# A minibinder against ribosomal protein uL11A

## The starting design

The starting design was an 81-residue helical minibinder modelled against large ribosomal subunit protein uL11A.

Target sequence: MPPKFDPNEVKYLYLRAVGGEVGASAALAPKIGPLGLSPKKVGEDIAKATKEFKGIKVTVQLKIQNRQAAASVVPSASSLVITALKEPPRDRKKDKNVKHSGNIQLDEIIEIARQMRDKSFGRTLASVTKEILGTAQSVGCRVDFKNPHDIIEGINAGEIEIPEN

Starting binder: DQERQKRMLALEDRAEMEGLRLFNENPNATKEELQAIVNKYRALIRAEIRSKDDDDFLEMLYEVAEDVAEKFGVKGFNPEQ

A model of the two together, with the target as the first chain:
Amino acid sequence: MPPKFDPNEVKYLYLRAVGGEVGASAALAPKIGPLGLSPKKVGEDIAKATKEFKGIKVTVQLKIQNRQAAASVVPSASSLVITALKEPPRDRKKDKNVKHSGNIQLDEIIEIARQMRDKSFGRTLASVTKEILGTAQSVGCRVDFKNPHDIIEGINAGEIEIPEN
Amino acid sequence: DQERQKRMLALEDRAEMEGLRLFNENPNATKEELQAIVNKYRALIRAEIRSKDDDDFLEMLYEVAEDVAEKFGVKGFNPEQ
């Protein structure tokens, strides 16, 4: 018979997973097996929760209670950028696809930077915004229909002003 | 405790962003430069650690760094050195 029981206690586990992949993380079983959870079923739940991020490593939160786990994606710079691209960059549903070279408004990039900035870092919003722009560059999208690098240069030169908050 | 975990997650995200930027802007970037980013964020995450369960956040930092190295074809990278 297994174990001591406090199944009502909420536990949070964090791990990285490739979006949409079932059971891919070698770290999954050692972390959840002792909690009485099936690595196979949890792996399937993770794959379902990360379906929109197929092929992309994202951080997953497992909320564990009552010998059950609920999987959800924790926002990261890359996940927030990719999510913003999936929202309507297309005018209407003719979506012949698209997709890596979409466009994001600079205001949306700044809002992502606000989500990612924590006062404990002491970083300016402009500095974090430039890092989010670097992520957009790596993804291959445009920002305000420009190459994100050009916007970074504009910020560095003082030509593009980023709010302090 | 959730605020502290949020800070550690943010630190690993910043490490990822710096690593991606390093290689996107500098095709000749080295694994030693990536290791310097890891060392910086390892120290910051260690300052937040209060329990053995928090060691998972160091493991995630190392996974992030390994993923960056793999993406840009950097061989022999070991973030835990």

All structures and binding outcomes here were computed, with no affinity measurements behind them.

Binder helix 1 ran from the target's Tyr14, past Ser76, Ala77 and Phe121, to Glu131 and Ser138. Binder helix 3 lay on the target's strands at Tyr14, Leu15, Arg16 and Thr59, and formed salt bridges with its Lys31, Arg16 and Lys57. Each round mutated the parent, the best design up to that point.

## The charged faces of helices 1 and 3

Round 1 made E59Y in helix 3, where the binder's Glu59 had formed a salt bridge with target Lys31. Predicted binding stayed about level, and the parent was kept. Tyr59 found no stable partner, and two helix 1 contacts faded. The bridge seemed dispensable, perhaps because binder Asp56 also paired with Lys31.

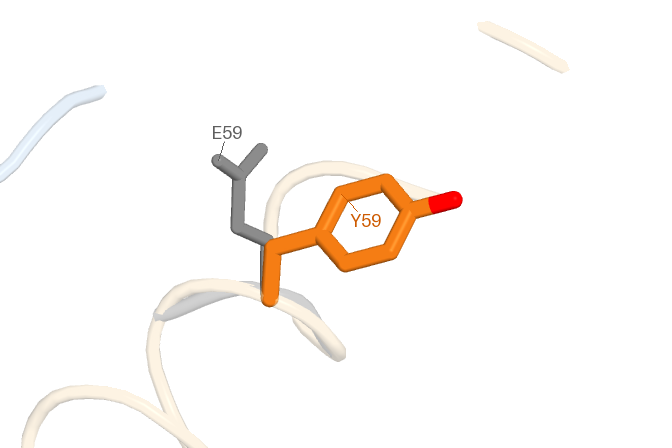
E59Y, with the old binder overlaid on the new pose and no target residue near enough to draw; close-ups show old side chains in gray, new ones in orange and target residues in blue. Throughout, dashed lines are the polar contacts of just the one model drawn; the discussion ignores those that don't recur across predictions.

Round 2 combined R14Q + V64W. The binder's Arg14 had rested on target Phe121 and the similarly charged Arg123, and its Val64 on target Arg16. The predicted effect was negative. Gln14 held no contact, and Trp64 only grazed Arg16. Tryptophan may have been too bulky there, though neither mutation was tested alone.

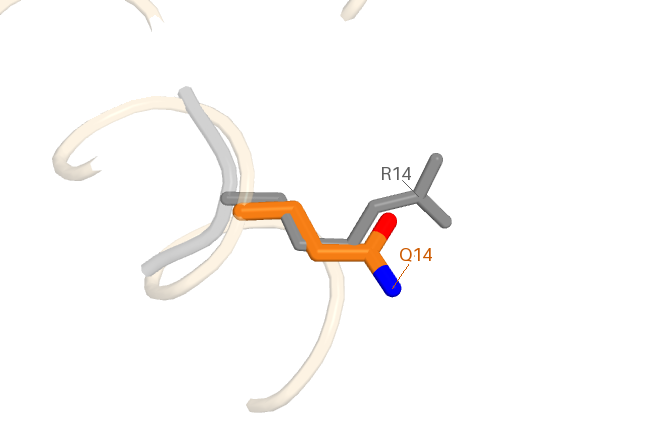
R14Q, with the old binder overlaid on the new pose and no target residue within drawing range.

Round 3 brought D13E + D67N. Binder Asp13 had sat against target Ser76 and Met116, while binder Asp67 had salt-bridged to target Arg16 and Lys57. The pair gave a predicted loss. Glu13 gained a hydrogen bond to the target's Ala77 backbone and a salt bridge to its Lys119, but neutral Asn67 merely leaned on Lys57. Losing the charge at 67 may have outweighed the additions.

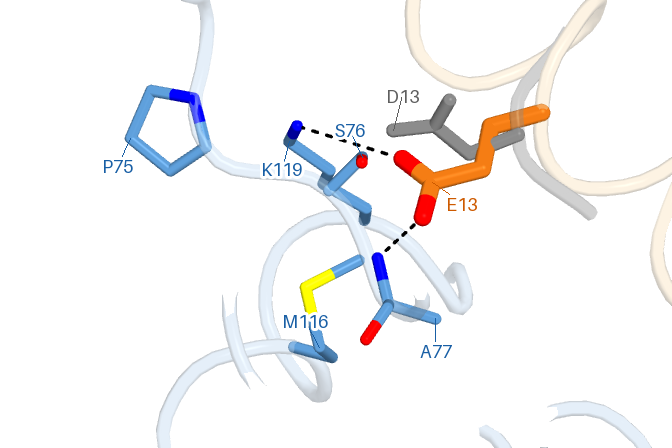
D13E beside target Ser76, Ala77, Met116 and Lys119.

In round 4, R7H + E59H replaced the binder's Arg7, which had brushed target Phe121, and its Glu59, the partner of target Lys31. Both together were predicted to be tolerated, without displacing the parent. His7 stayed marginal and His59 made no lasting contact, again suggesting that this salt bridge mattered little.

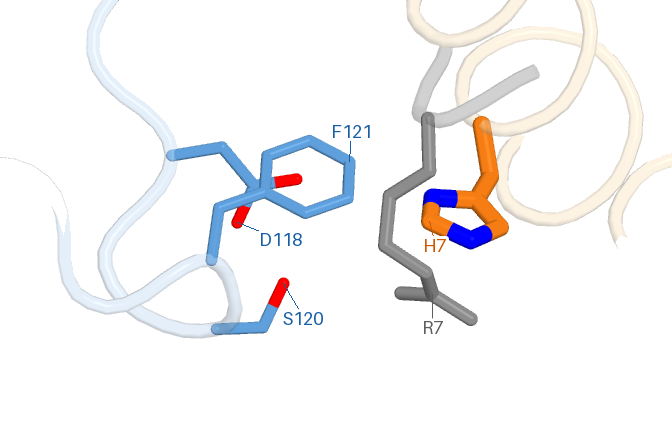
R7H near target Asp118, Ser120 and Phe121.

Round 5 made E63M at a helix 3 residue that had only skimmed target Arg16. It was predicted to be damaging. Met63 engaged nothing, and binder Asp13 and Met17 slipped off target Ser76 and Ala77. A negative charge near Arg16 may have helped even without a close contact.

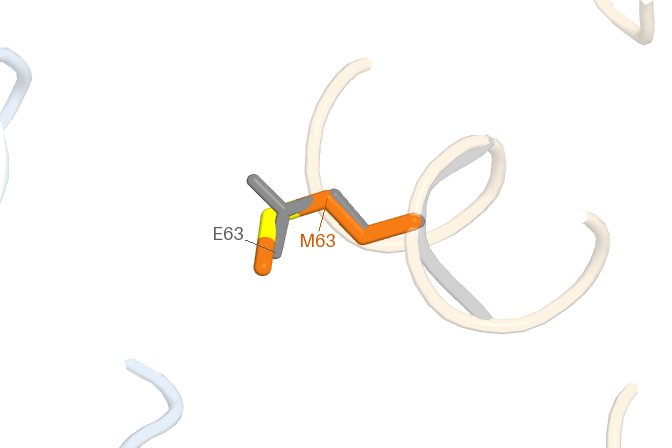
E63M, with the old binder overlaid on the new pose and no target residue close enough to show.

Round 6 tried R14I, removing the binder arginine that lay against target Phe121 and Arg123. The prediction hardly moved, so the parent stood. Ile14 had no consistent contact; relief from charge repulsion may have offset the lost packing. This made Trp64 the likelier cause of the predicted loss in round 2.

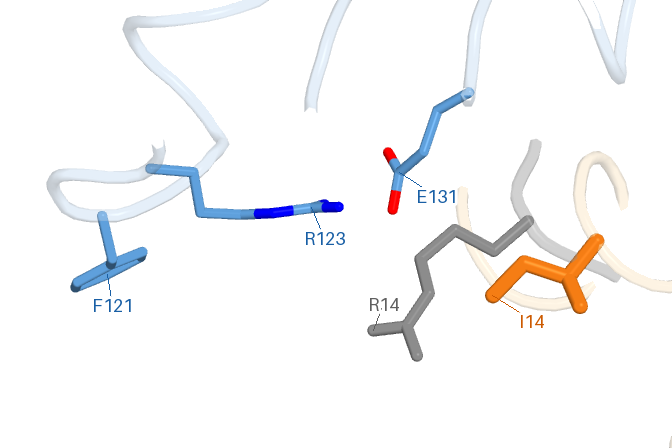
R14I with target Phe121, Arg123 and Glu131.

## The strand surface and the length of helix 1

Round 7 paired R14T + M60L, changing the same arginine along with binder Met60, which had covered target Tyr14, Leu15 and Thr59. There was no clear predicted gain or loss, and neither was kept. Thr14 lightly touched target Arg123 and Glu131. Leu60 added target Arg16 to the methionine's contacts, and binder Glu70 bridged to target Lys57, yet these additions brought no net benefit.

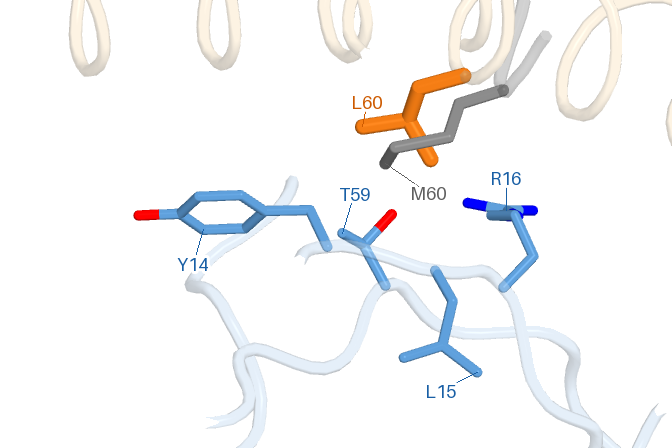
M60L against target Tyr14, Leu15, Arg16 and Thr59.

Round 8 made Q2H + A10G early in helix 1, where Gln2 had grazed target Tyr12 and Ala10 had met target Phe121. The predicted effect was neutral, leaving the parent in place. His2 settled against Tyr12, while Gly10, lacking a side chain, lost its contact. These small changes may have cancelled, or neither mattered much.

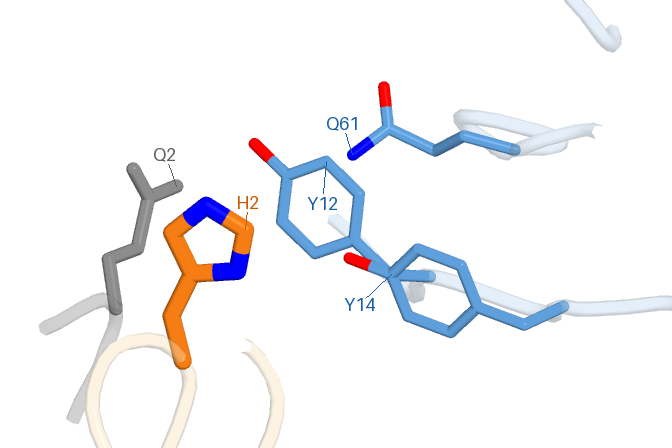
Q2H beside target Tyr12, Tyr14 and Gln61.

In round 9, D13T + N24E altered binder Asp13, next to target Ser76 and Met116, and binder Asn24, which had hydrogen-bonded to target Ser138. A predicted loss followed. Glu24 preserved that bond, whereas Thr13 retained only a faint touch on Met116. The weaker fit at 13 was a plausible cause, though the added charge at 24 could have contributed.

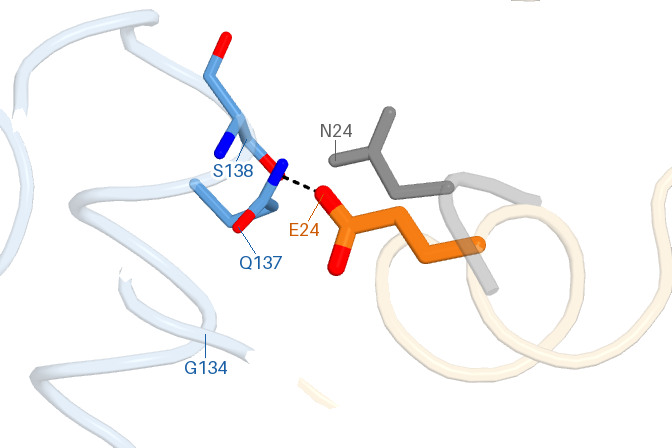
N24E with target Gly134, Gln137 and Ser138.

Round 10 joined M60L + V64I, one helical turn apart, where Met60 had lain on target Tyr14, Leu15 and Thr59, and Val64 on target Arg16. The predicted effect was positive, and this design became the parent. Both new side chains packed against Arg16. Binder Glu63 hydrogen-bonded to that residue's backbone, and binder Glu70 paired with target Lys57. Branched aliphatic groups probably suited the arginine's hydrocarbon stem. Since Leu60 had brought no predicted gain alongside Thr14, Ile64 or the combination may have been responsible.

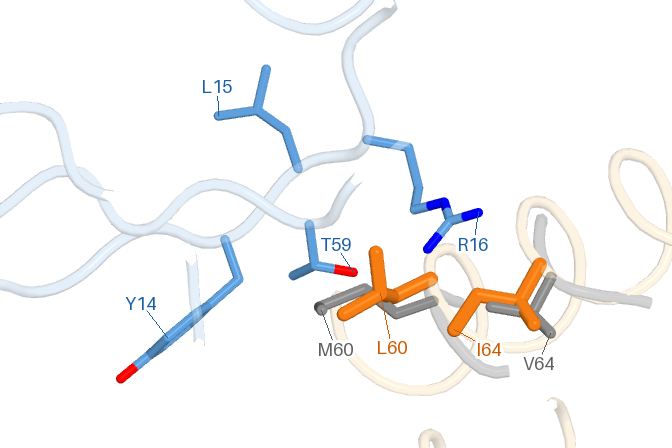
M60L + V64I over target Tyr14, Leu15, Arg16 and Thr59.

Round 11 made L60P at the leucine now spanning target Tyr14, Leu15, Arg16 and Thr59. The predicted loss was large. Pro60 reached only Tyr14, and the bridge from binder Glu70 to target Lys57 disappeared. Proline lacks the amide hydrogen that a helix needs, so it probably distorted helix 3 as well as covering less surface.

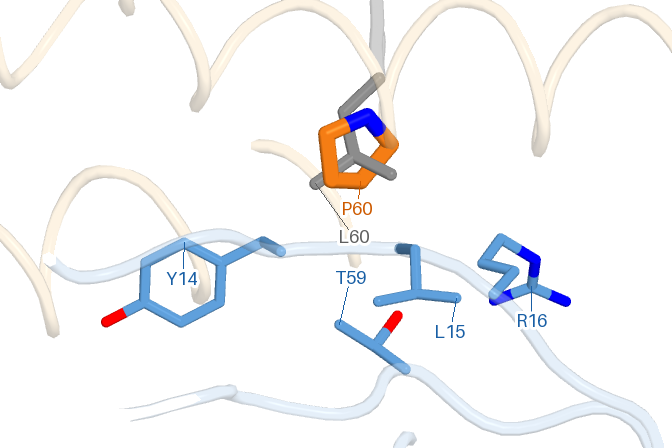
L60P facing target Tyr14, Leu15, Arg16 and Thr59.

Round 12 introduced D13K + E59D. In this parent, binder Asp13 had touched target Ser76 and hydrogen-bonded to the Ala77 backbone, while binder Glu59 had paired with target Lys31. The combination was predicted to be severely damaging. Neither replacement held a contact. Because position 59 had tolerated losing its bridge before, suspicion fell on Lys13, which could not accept a backbone hydrogen bond as aspartate could.

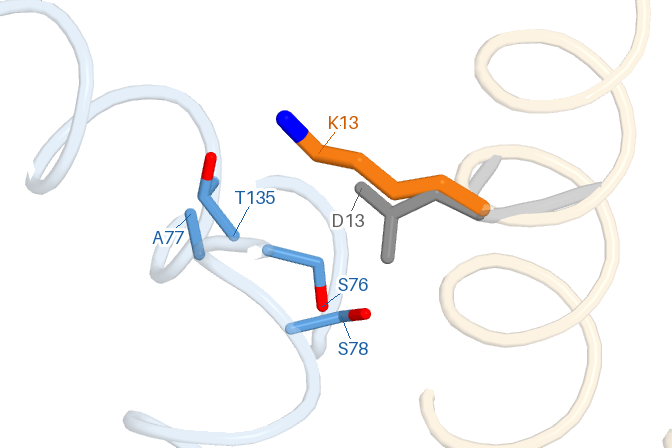
D13K near target Ser76, Ala77, Ser78 and Thr135, with the old binder overlaid on the new pose.

## The helix ends and the Ser138 region

Round 13 made N24A late in helix 1, where the parent's Asn24 had rested on target Gln137. It produced a predicted gain and was carried forward. The Ala24 backbone hydrogen-bonded to target His149, binder Arg21 engaged target Ser127 and Lys130, and binder Glu25 met target Ile152, although Glu63 lost its backbone bond. The small, helix-favoring alanine probably let this end of the binder sit closer.

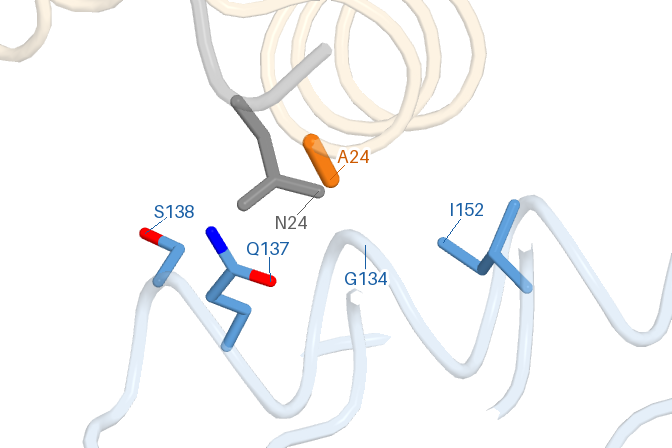
N24A among target Gly134, Gln137, Ser138 and Ile152.

Round 14 tested A24Y + K71I. Binder Ala24 had made the bond to target His149, and Lys71, in helix 3, had lain against target Ser138 and hydrogen-bonded to its backbone. The predicted effect was negative. The binder shifted, with Tyr24 landing on target Lys99 and Val139, Ile71 losing contact, and binder Arg21 leaving target Ser127. The ring may have been too large for the alanine's site, but its effect could not be separated from that of Ile71.

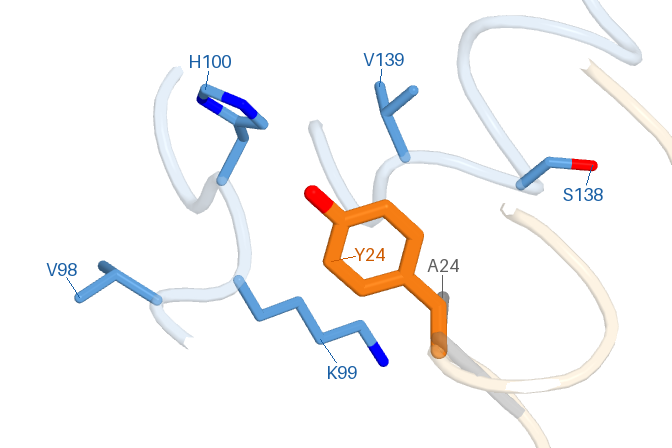
A24Y with target Lys99, His100, Ser138 and Val139, the old binder overlaid on the new pose.

Round 15 shortened binder Gln2, then packed against target Tyr12, with Q2N. Predicted binding was essentially unchanged, and the parent stayed. Asn2 no longer held the tyrosine, suggesting that this peripheral contact contributed little.

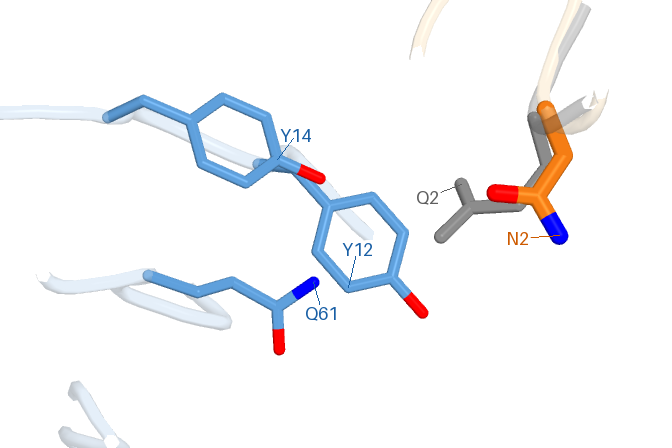
Q2N near target Tyr12, Tyr14 and Gln61.

Round 16 combined S51E + F72Y, in a binder loop and helix 3 respectively, at residues with no regular target contact. The pair was predicted to be advantageous and made a new parent. Glu51 stayed clear of the target, and Tyr72 just reached its Gln137 and Ser138. Elsewhere, binder Asp53 bridged to target Lys11 and Ala24 packed on target Gln137, while Leu60 left target Tyr14. The mutated residues' own contacts did not explain the result.

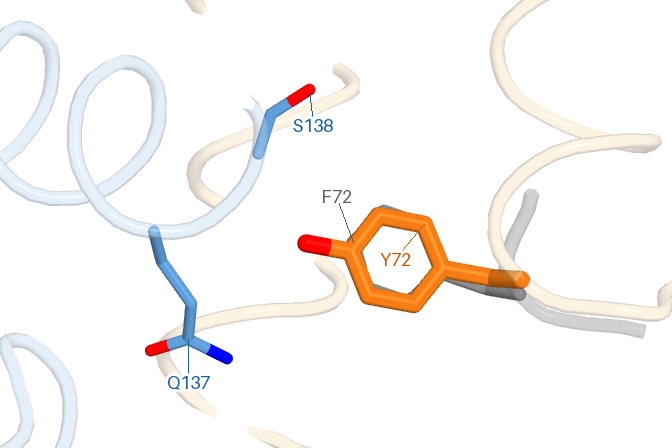
F72Y beside target Gln137 and Ser138.

Round 17 made K71H at the binder lysine that had packed on target Ser138 and bonded to its backbone. The mutation was predicted to be tolerated, with no advantage, and was not adopted. His71 kept the packing without the hydrogen bond, so that bond appeared dispensable.

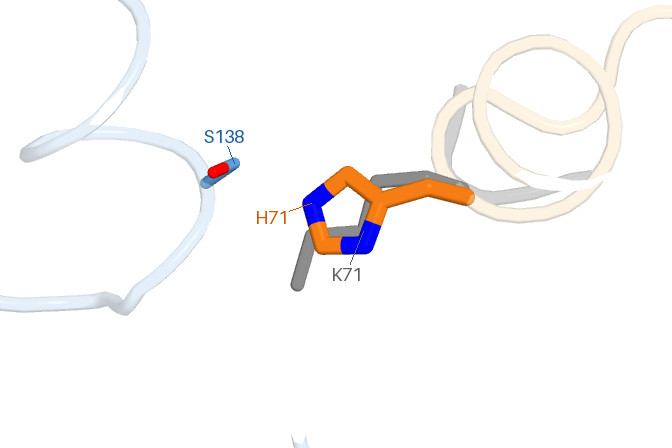
K71H next to target Ser138.

## The final complex

The best design came from round 16 and carried N24A + S51E + M60L + V64I + F72Y. It showed a large predicted gain over the start, with a confidently modelled interface.

Final binder: DQERQKRMLALEDRAEMEGLRLFAENPNATKEELQAIVNKYRALIRAEIREKDDDDFLELLYEIAEDVAEKYGVKGFNPEQ

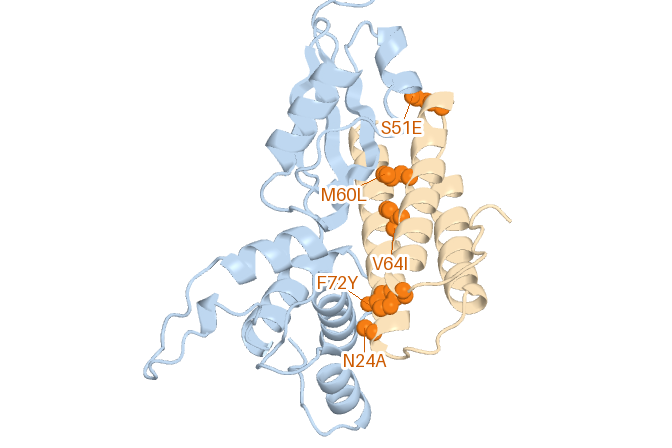
The final complex, with the target in pale blue, the binder in pale orange and side chains that differ from the start as orange spheres.

## What the target wants

On the target's strands, the predictions favor medium-sized aliphatic side chains, with binder Leu60 and Ile64 against target Arg16, and binder Leu9 and Phe57 on target Tyr14. They favor acidic residues around this patch: Glu63 near target Arg16, and Asp67 reaching target Arg16 and Lys57. Binder Asp53, Glu16 and Glu70 added modelled salt bridges but were never varied.

Along helix 1, the predictions favor Asp13 at target Ser76 and Ala77, although every replacement came with a second mutation. They also favor a small residue at 24, which accompanied new contacts from binder Arg21 and Glu25 to the target's helices. Glu51 and Tyr72 were favored only as a pair. Binder positions 2, 7, 10, 14 and 59 appeared permissive, and 71 accepted histidine.

The predictions argue most directly against proline at 60 and methionine at 63. On the weaker evidence of paired mutations, they also discourage large aromatic rings at 24 or 64, a neutral residue at 67 and, especially, lysine at 13.